Reading a nanobody interface on a DUF721 protein

The target is a DUF721 domain-containing protein from Chlamydiota, and the sequence used here may be a single domain of it. The site combines a stretch of helix with neighbouring strands and loops.

Target sequence: MLSDVLVKIRETQQDRPDLVLAAWPEVIGPQLSTMTQAVSFSEGVLLVKVKNSTLHSLLSQHDKGKIIAGLKARFPRLQIENILFRIG

Starting nanobody: EVQLVESGGGLVQAGGSLRLSCVASGIKLSDHEQAWYRQPPGNERDWVATIDSDDRFLADSVKGRFTVSRDNAKNTLYLQMNSLEPEDTATYYCWDEEKGIWGQGTLVTVSS

Here is the predicted structure of the unmutated complex.
């Protein structure tokens, strides 16, 4: 019983969407962290709110690969397939 | 000239369905991301759905009720809205990522 709980705690921490979301400001940098917000991470997709259409286009078209690489550097076993930007 | 034109809005009773269309001219939808947004009366614009290549994403509030699709031969984006609720009342806009442009909107009113 107790050992099962400890195993589940370990697995949860190794697969923790909340830790991925919390890392967003460091990955994206201080300037962009005030204009973006990581909202959810599930099924390999990170959902990010961005302040405007211009920033959506910039991040979506030019920076997505760098952002994914930065996340994988912090979480080497991370299974991330895409980042979805939405204007909000 | 690049243009997005929404249509298919109207008055519908709760529980009903509508299909919105967004016809594009001067731009090819198949190569880029498009999205549907909605603006309820007196409120801010909210994200509804996104289509990017073969991937489709929906806001939590509409999952299971709405679907987004694209017909590349007709250069048209669709939003199928089922099980409509009064809180779905809004002006619906399509948006294209490549040009950063919006359509003029189509009003959906859901009555109880």
């Amino acid at each position: 019983m107790l050992s099962d709980v400890l195993v589940k705690i370990r697995e949860t921490q190794q697969d923790r969407p909340d830790l991925v979301l919390a890392a967003w400001p460091e990955v994206i940098g201080p300037q962009l962290s005030t204009m973006t917000q990581a909202v959810s991470f599930s099924e390999g997709v990170l959902l990010v709110k961005v302040k405007n259409s211009t920033l959506h286009s910039l991040l979506s078209q030019h920076d997505k690969g760098k952002i994914i690489a930065g996340l994988k550097a912090r979480f080497p076993r991370l299974q991330i397939e895409n980042i979805l930007f939405r204007i909000g | 000239e690049v243009q997005l034109v929404e249509s298919g809005g109207g008055l519908v009773q709760a529980g009903g369905s509508l299909r919105l269309s967004c016809v594009a001219s001067g731009i090819k939808l198949s190569d880029h991301e498009q999205a549907w947004y909605r603006q309820p009366p007196g409120n801010e614009r909210d994200w509804v759905a996104t289509i990017d290549s073969d991937d489709r994403f929906l806001a939590d509030s509409v999952k299971g009720r709405f679907t987004v699709s694209r017909d590349n031969a007709k250069n048209t984006l669709y939003l199928q809205m089922n099980s409509l609720e009064p809180e779905d009342t809004a002006t619906y806009y399509c948006w294209d990522e490549e040009k950063g442009i919006w359509g003029q909107g189509t009003l959906v009113t859901v009555s109880s």

Numbering runs sequentially along each chain, not by an antibody scheme. Nothing here is measured in a lab: every structure and every outcome is a computed prediction.

At the start, the binder's CDR2 lies against the target's strand residues V45 and L84, its framework meets R86 and I87, and its CDR3 reaches the helix around H56 and Q61. Each step makes substitutions in the binder and is compared with the reference, the best design so far.

The binder's D52 and D55, in CDR2, only graze the target's K64 and N82, respectively. With D52→N/D55→S, would you expect a stronger or weaker binder? Weaker, the prediction says. No reliable pose emerges, and such faint original contacts do not explain the loss.

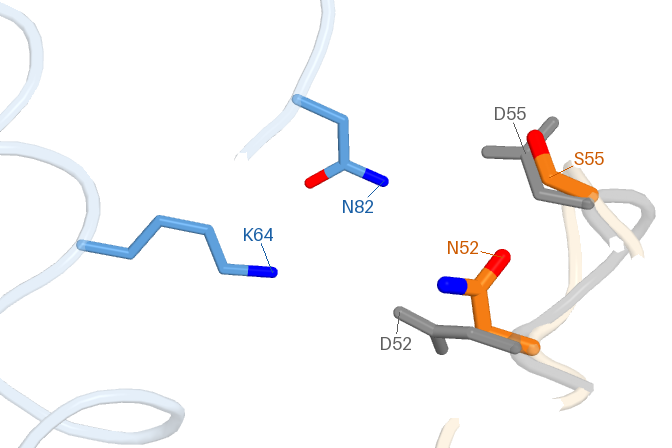
D52→N/D55→S near the target's K64 and N82, with old side chains gray, new ones orange and target residues blue. These views use one predicted model apiece and draw its polar contacts as dashes; the text goes by what most predictions agree on, which may be fewer bonds.

In CDR3, E97 hydrogen-bonds to the target's S60, bonds through its backbone to S57, and rests against Q61. Does D52→H/E97→M, which also alters the light touch on K64, bring stronger predicted binding? No, it weakens, and the placement becomes uncertain. Methionine cannot reproduce glutamate's side-chain hydrogen bonding, which may contribute.

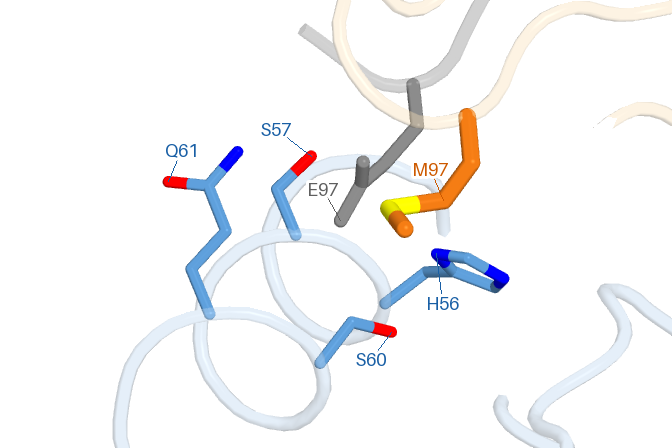
E97→M beside the target's H56, S57, S60 and Q61.

E33, in CDR1, hydrogen-bonds to the target's H56, while T50, in CDR2, sits against its L84. What does E33→M/T50→A do to predicted binding? It impairs it, leaving no dependable pose. A polar bond and some packing are put at risk together, so neither substitution can be singled out.

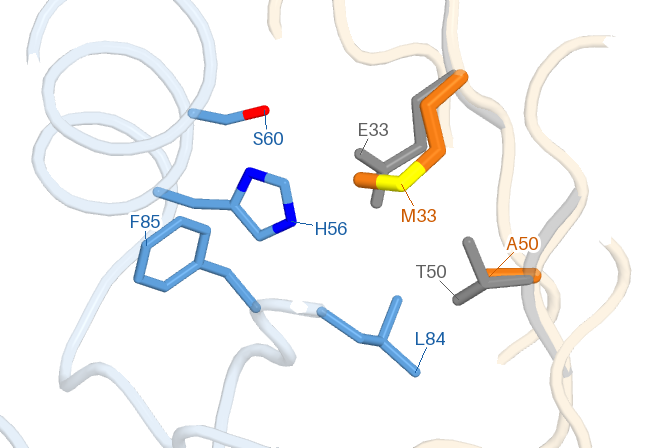
E33→M/T50→A with the target's H56, S60, L84 and F85.

The starting design is still the reference, with E33 bonded to the target's H56 and D52 brushing its K64. Should E33→P/D52→Y be avoided? No, it boosts predicted binding and becomes the reference. The pose shifts: P33 meets the target's L84, and Y52 lies across V45, E81, N82 and L84, hydrogen-bonding to E81. The binder's W47 and T50 come off L84 and its W95 off I87, while E97 gains contacts on the helix. Tyrosine plausibly suits this spot by offering a ring to the hydrophobic residues and a hydroxyl to the polar edge, though proline may share the credit.

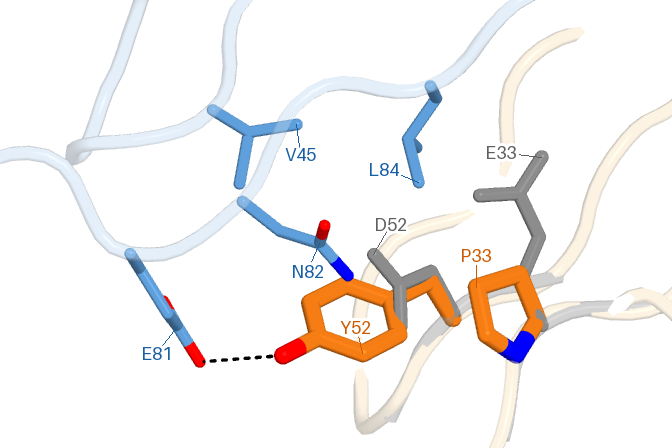
E33→P/D52→Y with the target's V45, E81, N82 and L84.

E97 now rests on the target's S60, bonds through its backbone to Q61 and forms a salt bridge with K64; nearby G100 skims Q61. If we introduce E97→T/G100→A, does predicted binding go down? Yes, it drops sharply, with no trustworthy pose. Threonine cannot make the salt bridge, and alanine may restrict a loop that relies on glycine's flexibility.

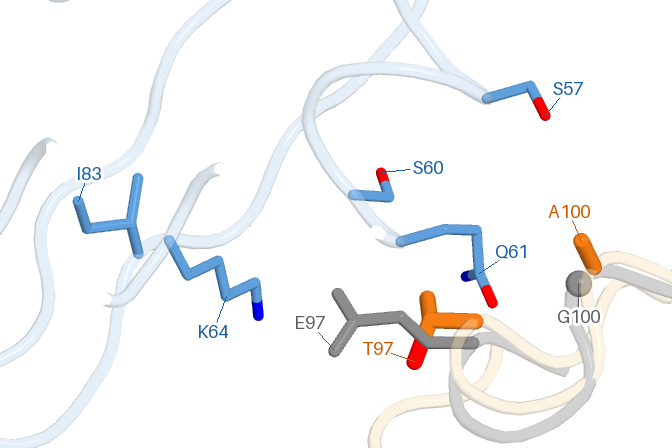
E97→T/G100→A near the target's S60, Q61 and K64.

Y52 covers the target's strand patch, and E97 pairs with its K64. Would Y52→W/E97→R give a stronger or weaker binder? Much weaker, by prediction, and no settled pose is found. Tryptophan lacks tyrosine's hydroxyl, and arginine would put a positive charge beside a lysine; either could be costly.

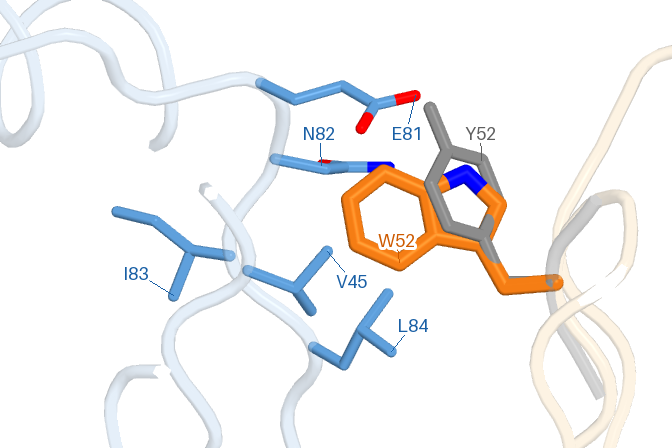
Y52→W with the target's V45, E81, N82 and L84.

In CDR3, W95 leans on the target's H56 and S60, while K99 hardly reaches Q61. Does W95→T/K99→Y strengthen predicted binding? No, it weakens greatly, and the binder cannot be placed with confidence. Threonine probably leaves bare much of the helix surface that the indole ring covers, although the tyrosine may also matter.

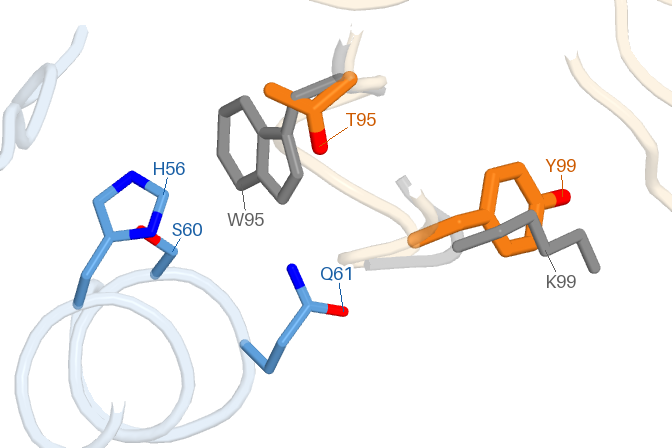
W95→T/K99→Y beside the target's H56, S60 and Q61.

P33 touches the target's L84, D54 in CDR2 has no steady partner, and K99 lies at the fringe by Q61. What is the predicted effect of P33→E/D54→G/K99→R? It impairs binding severely, with no reliable pose. The contacts offer little explanation, and three simultaneous substitutions leave the cause open.

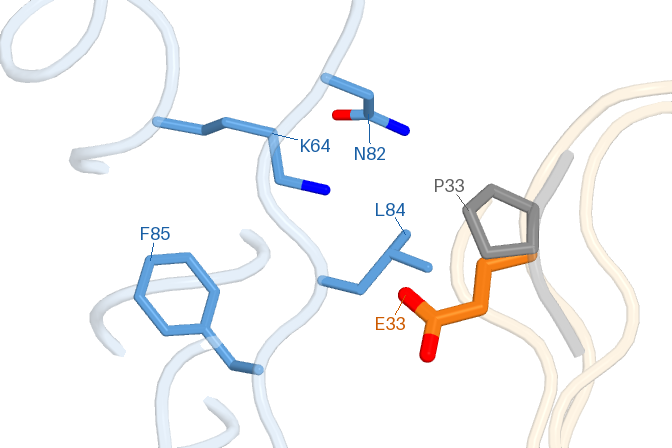
P33→E near the target's K64, N82, L84 and F85.

Besides P33 on the target's L84, consider two CDR2 residues: D55 sits close to the like-charged E43, and F57 lies on the target's V45, L47 and L84. Should P33→E/D55→M/F57→W be avoided? No, predicted binding improves, and all three are carried forward. E33 still touches L84, M55 settles against E43 and V45, and W57 keeps phenylalanine's partners, although E97 loses its packing on S60. Relief of charge repulsion and a broader ring on the hydrophobic patch are the likely gains. Since E33 is tolerated here, it seems unlikely to explain the previous step alone.

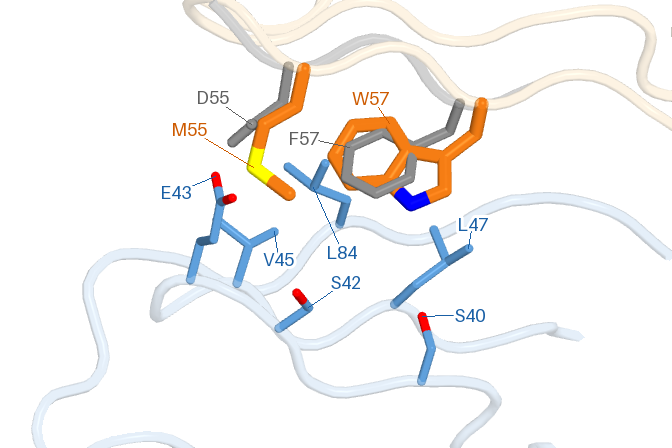
D55→M/F57→W with the target's E43, V45, L47 and L84.

T50 now only brushes the target's L84, and G100 its Q61. If we introduce T50→K/G100→D, does predicted binding fall? Yes, steeply, and no clear pose remains. A long, charged lysine may fit poorly beside the leucine, and aspartate may strain CDR3.

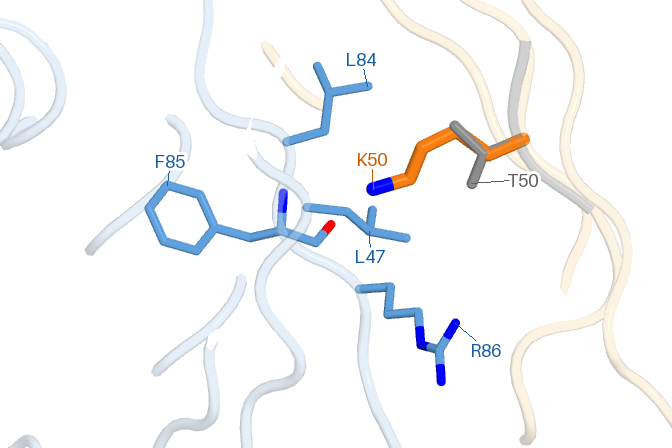
T50→K near the target's L47, L84, F85 and R86.

E33 meets the target's L84, W57 covers its hydrophobic strand patch, and W95 lies on its H56 and S60. With E33→F/W57→I/W95→Y, is the binder stronger or weaker? Far weaker in the prediction, without a dependable pose. Both tryptophans shrink at once, plausibly thinning the packing on strands and helix alike, while position 33 gains bulk.

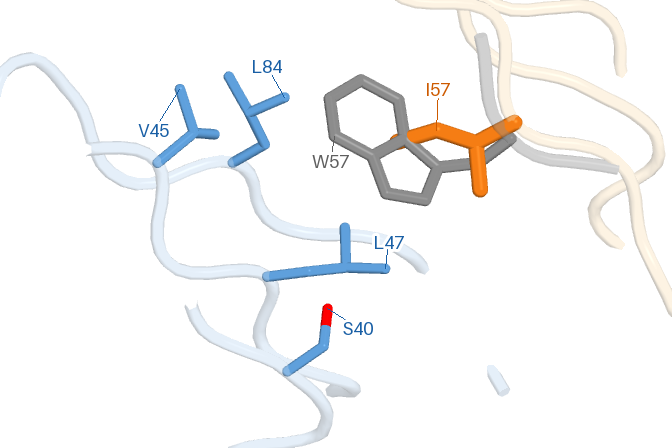
W57→I with the target's S40, V45, L47 and L84.

E33 rests on the target's L84, with T50 just within reach of it and G100 just within reach of Q61. Does E33→L/T50→R/G100→N bring stronger predicted binding? No, it weakens greatly, and the placement is unresolved. Again a long cation at 50 comes with the loss of glycine at 100, so we cannot separate their effects from each other or from the leucine's.

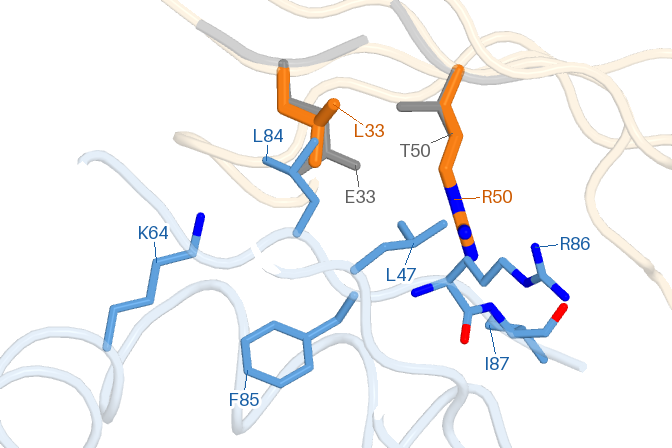
E33→L/T50→R near the target's L47, L84, F85 and R86.

In this reference, Y52 hydrogen-bonds to both E81 and N82 of the target while covering V45 and L84; K99 remains marginal at Q61. What does Y52→N/K99→L do to predicted binding? It impairs it badly, giving no convincing pose. Asparagine can hydrogen-bond, but probably lacks the reach and flat surface to stand in for tyrosine.

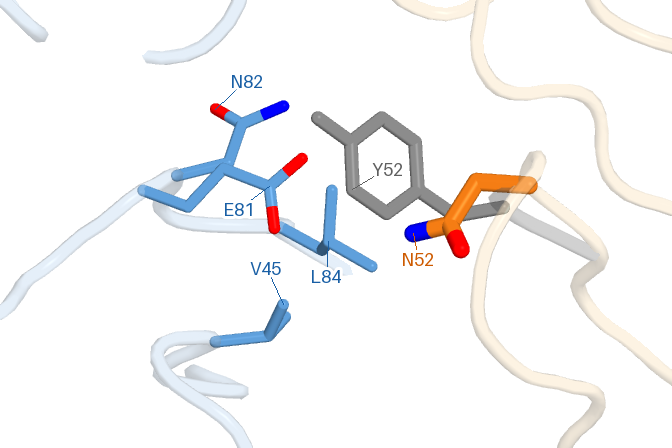
Y52→N with the target's V45, E81, N82 and L84.

In CDR1, K28 has no lasting contact with the target, and E33 lies against its L84. Should K28→T/E33→P be avoided? No, it raises predicted binding, and this design becomes the reference. T28 makes no steady contact either, P33 keeps L84, and the binder's E97 regains its packing on S60. Proline may stiffen the loop and suit a leucine neighbour better than a charge does, but an indirect effect of T28 is also possible.

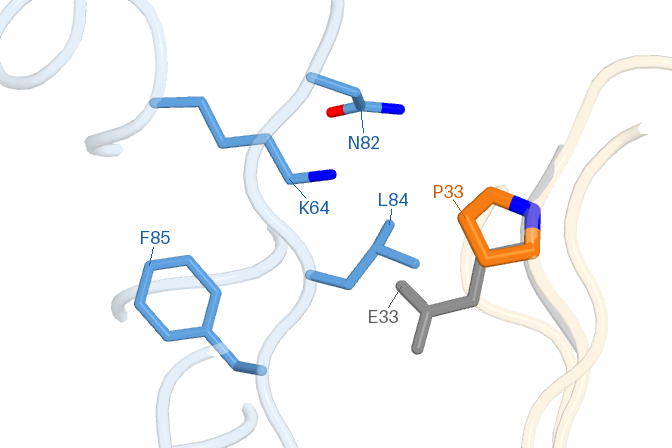
E33→P near the target's K64, N82, L84 and F85.

Y52 holds its place on the target's strands, and E97 touches S60, Q61 and K64 on the helix. If we introduce Y52→R/E97→I, does predicted binding go down? Yes, a long way, with no secure pose. Arginine might in principle pair with the target's E81, but it gives up the aromatic ring, and isoleucine gives up the salt bridge.

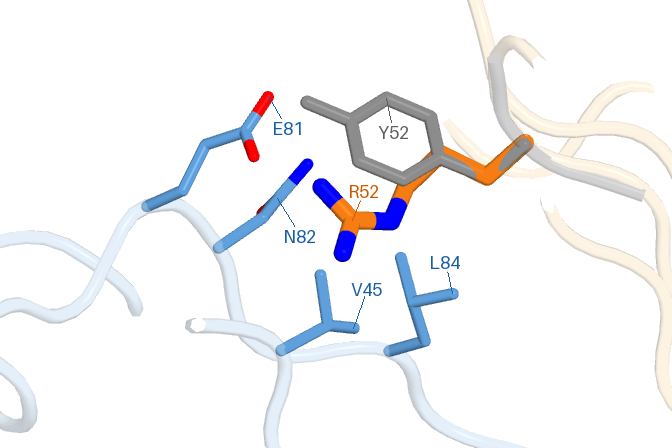
Y52→R with the target's V45, E81, N82 and L84.

Y52 bonds to the target's E81 and N82, and G100 grazes its Q61. Would you call Y52→W/G100→T stronger or weaker? Much weaker, as computed, and again hard to place. Tryptophan at 52 has now fared poorly with two different companions, hinting that aromatic bulk is not enough, though either companion could be harmful itself.

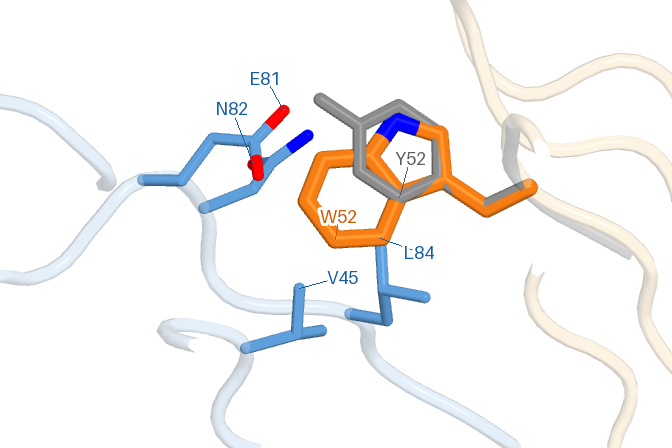
Y52→W beside the target's V45, E81, N82 and L84.

P33 sits on the target's L84, and G100 makes only glancing contact with Q61. Does P33→D/G100→I strengthen predicted binding? No, it weakens greatly. D33 still touches L84, and I100 now presses on the target's S57 and Q61, but Y52 loses its packing on E81, and both W95 and E97 lose theirs on S60. The isoleucine may prop CDR3 away from the helix, and aspartate may be unwelcome by the leucine. A new contact need not be a net gain.

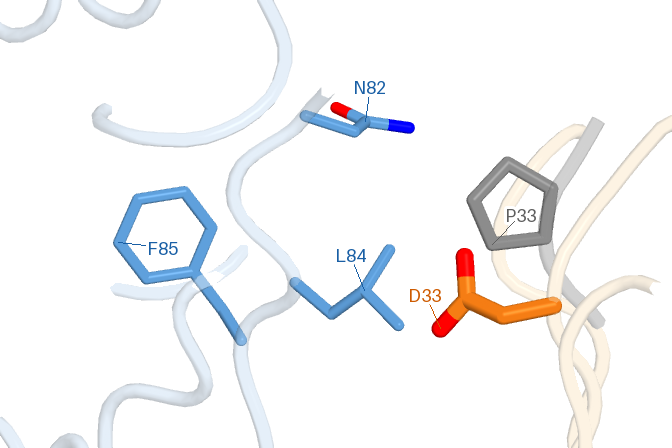
P33→D with the target's N82, L84 and F85.

Y52 spans the target's V45, E81, N82 and L84, while E97 reaches its K64. What does Y52→D/E97→D do to predicted binding? It impairs it heavily. The pose shifts, and D52 scarcely reaches N82 and L84. D97 bonds to the target's H56 instead of K64, and W95 leaves S60 for S53 and I87. Keeping the charge at 97 does not rescue this pair, perhaps because both side chains are now too short.

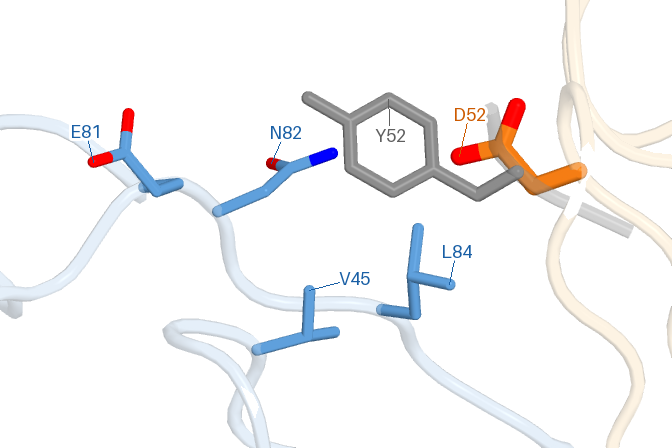
Y52→D with the target's V45, E81, N82 and L84.

Y52 packs and hydrogen-bonds on the target's strand patch, whereas E98, in CDR3, only skirts its Q61. Should Y52→G/E98→R be avoided? Yes, predicted binding drops sharply, and no reliable pose is found. Glycine removes the whole side chain at 52, the likelier cause, although the charge reversal at 98 is not tested alone.

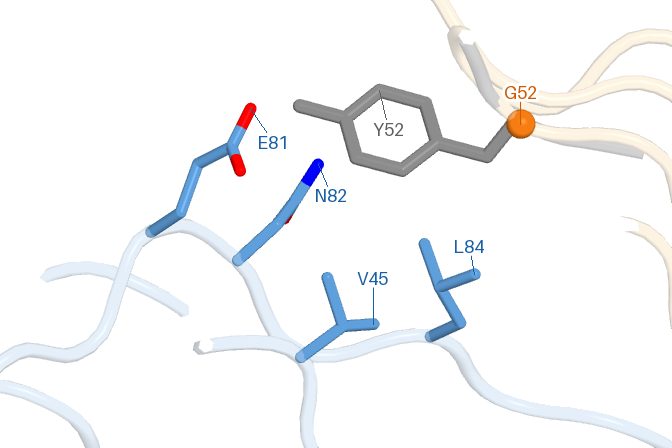
Y52→G with the target's V45, E81, N82 and L84.

The best design overall carries K28→T/E33→P/D52→Y/D55→M/F57→W relative to the start. It is predicted to bind far better, with a confidently modelled interface.

Final nanobody: EVQLVESGGGLVQAGGSLRLSCVASGITLSDHPQAWYRQPPGNERDWVATIYSDMRWLADSVKGRFTVSRDNAKNTLYLQMNSLEPEDTATYYCWDEEKGIWGQGTLVTVSS

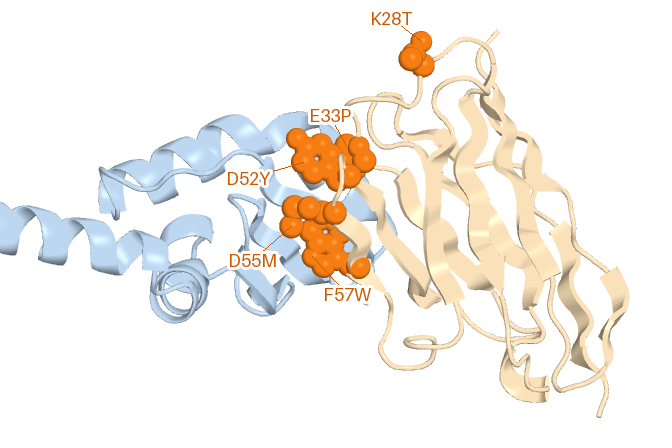
The final complex, with the target pale blue, the binder pale orange and side chains that differ from the start as orange spheres.

What does this target want from a binder? On its hydrophobic strand patch of V45, L47 and L84, the predictions favor broad, uncharged side chains: tyrosine at binder position 52, which also bonds to the target's E81 and N82, tryptophan at 57, and proline at 33, where glutamate is also tolerated. Beside the target's E43, they favor methionine at 55 over an acid.

On the helix, they favor the binder's W95 against H56 and S60, a glutamate at 97 long enough to reach K64, and glycine at 100. The framework completes the interface, with Y37 bonding to the backbone of the target's I87, W102 packing on that residue and W47 on R86; these three are never varied.

The predictions argue against replacing Y52 or E97, shrinking the tryptophans, placing a long cation at 50, or adding a side chain at 100. Because every step combines substitutions, these preferences are inferences from recurring patterns and modelled contacts.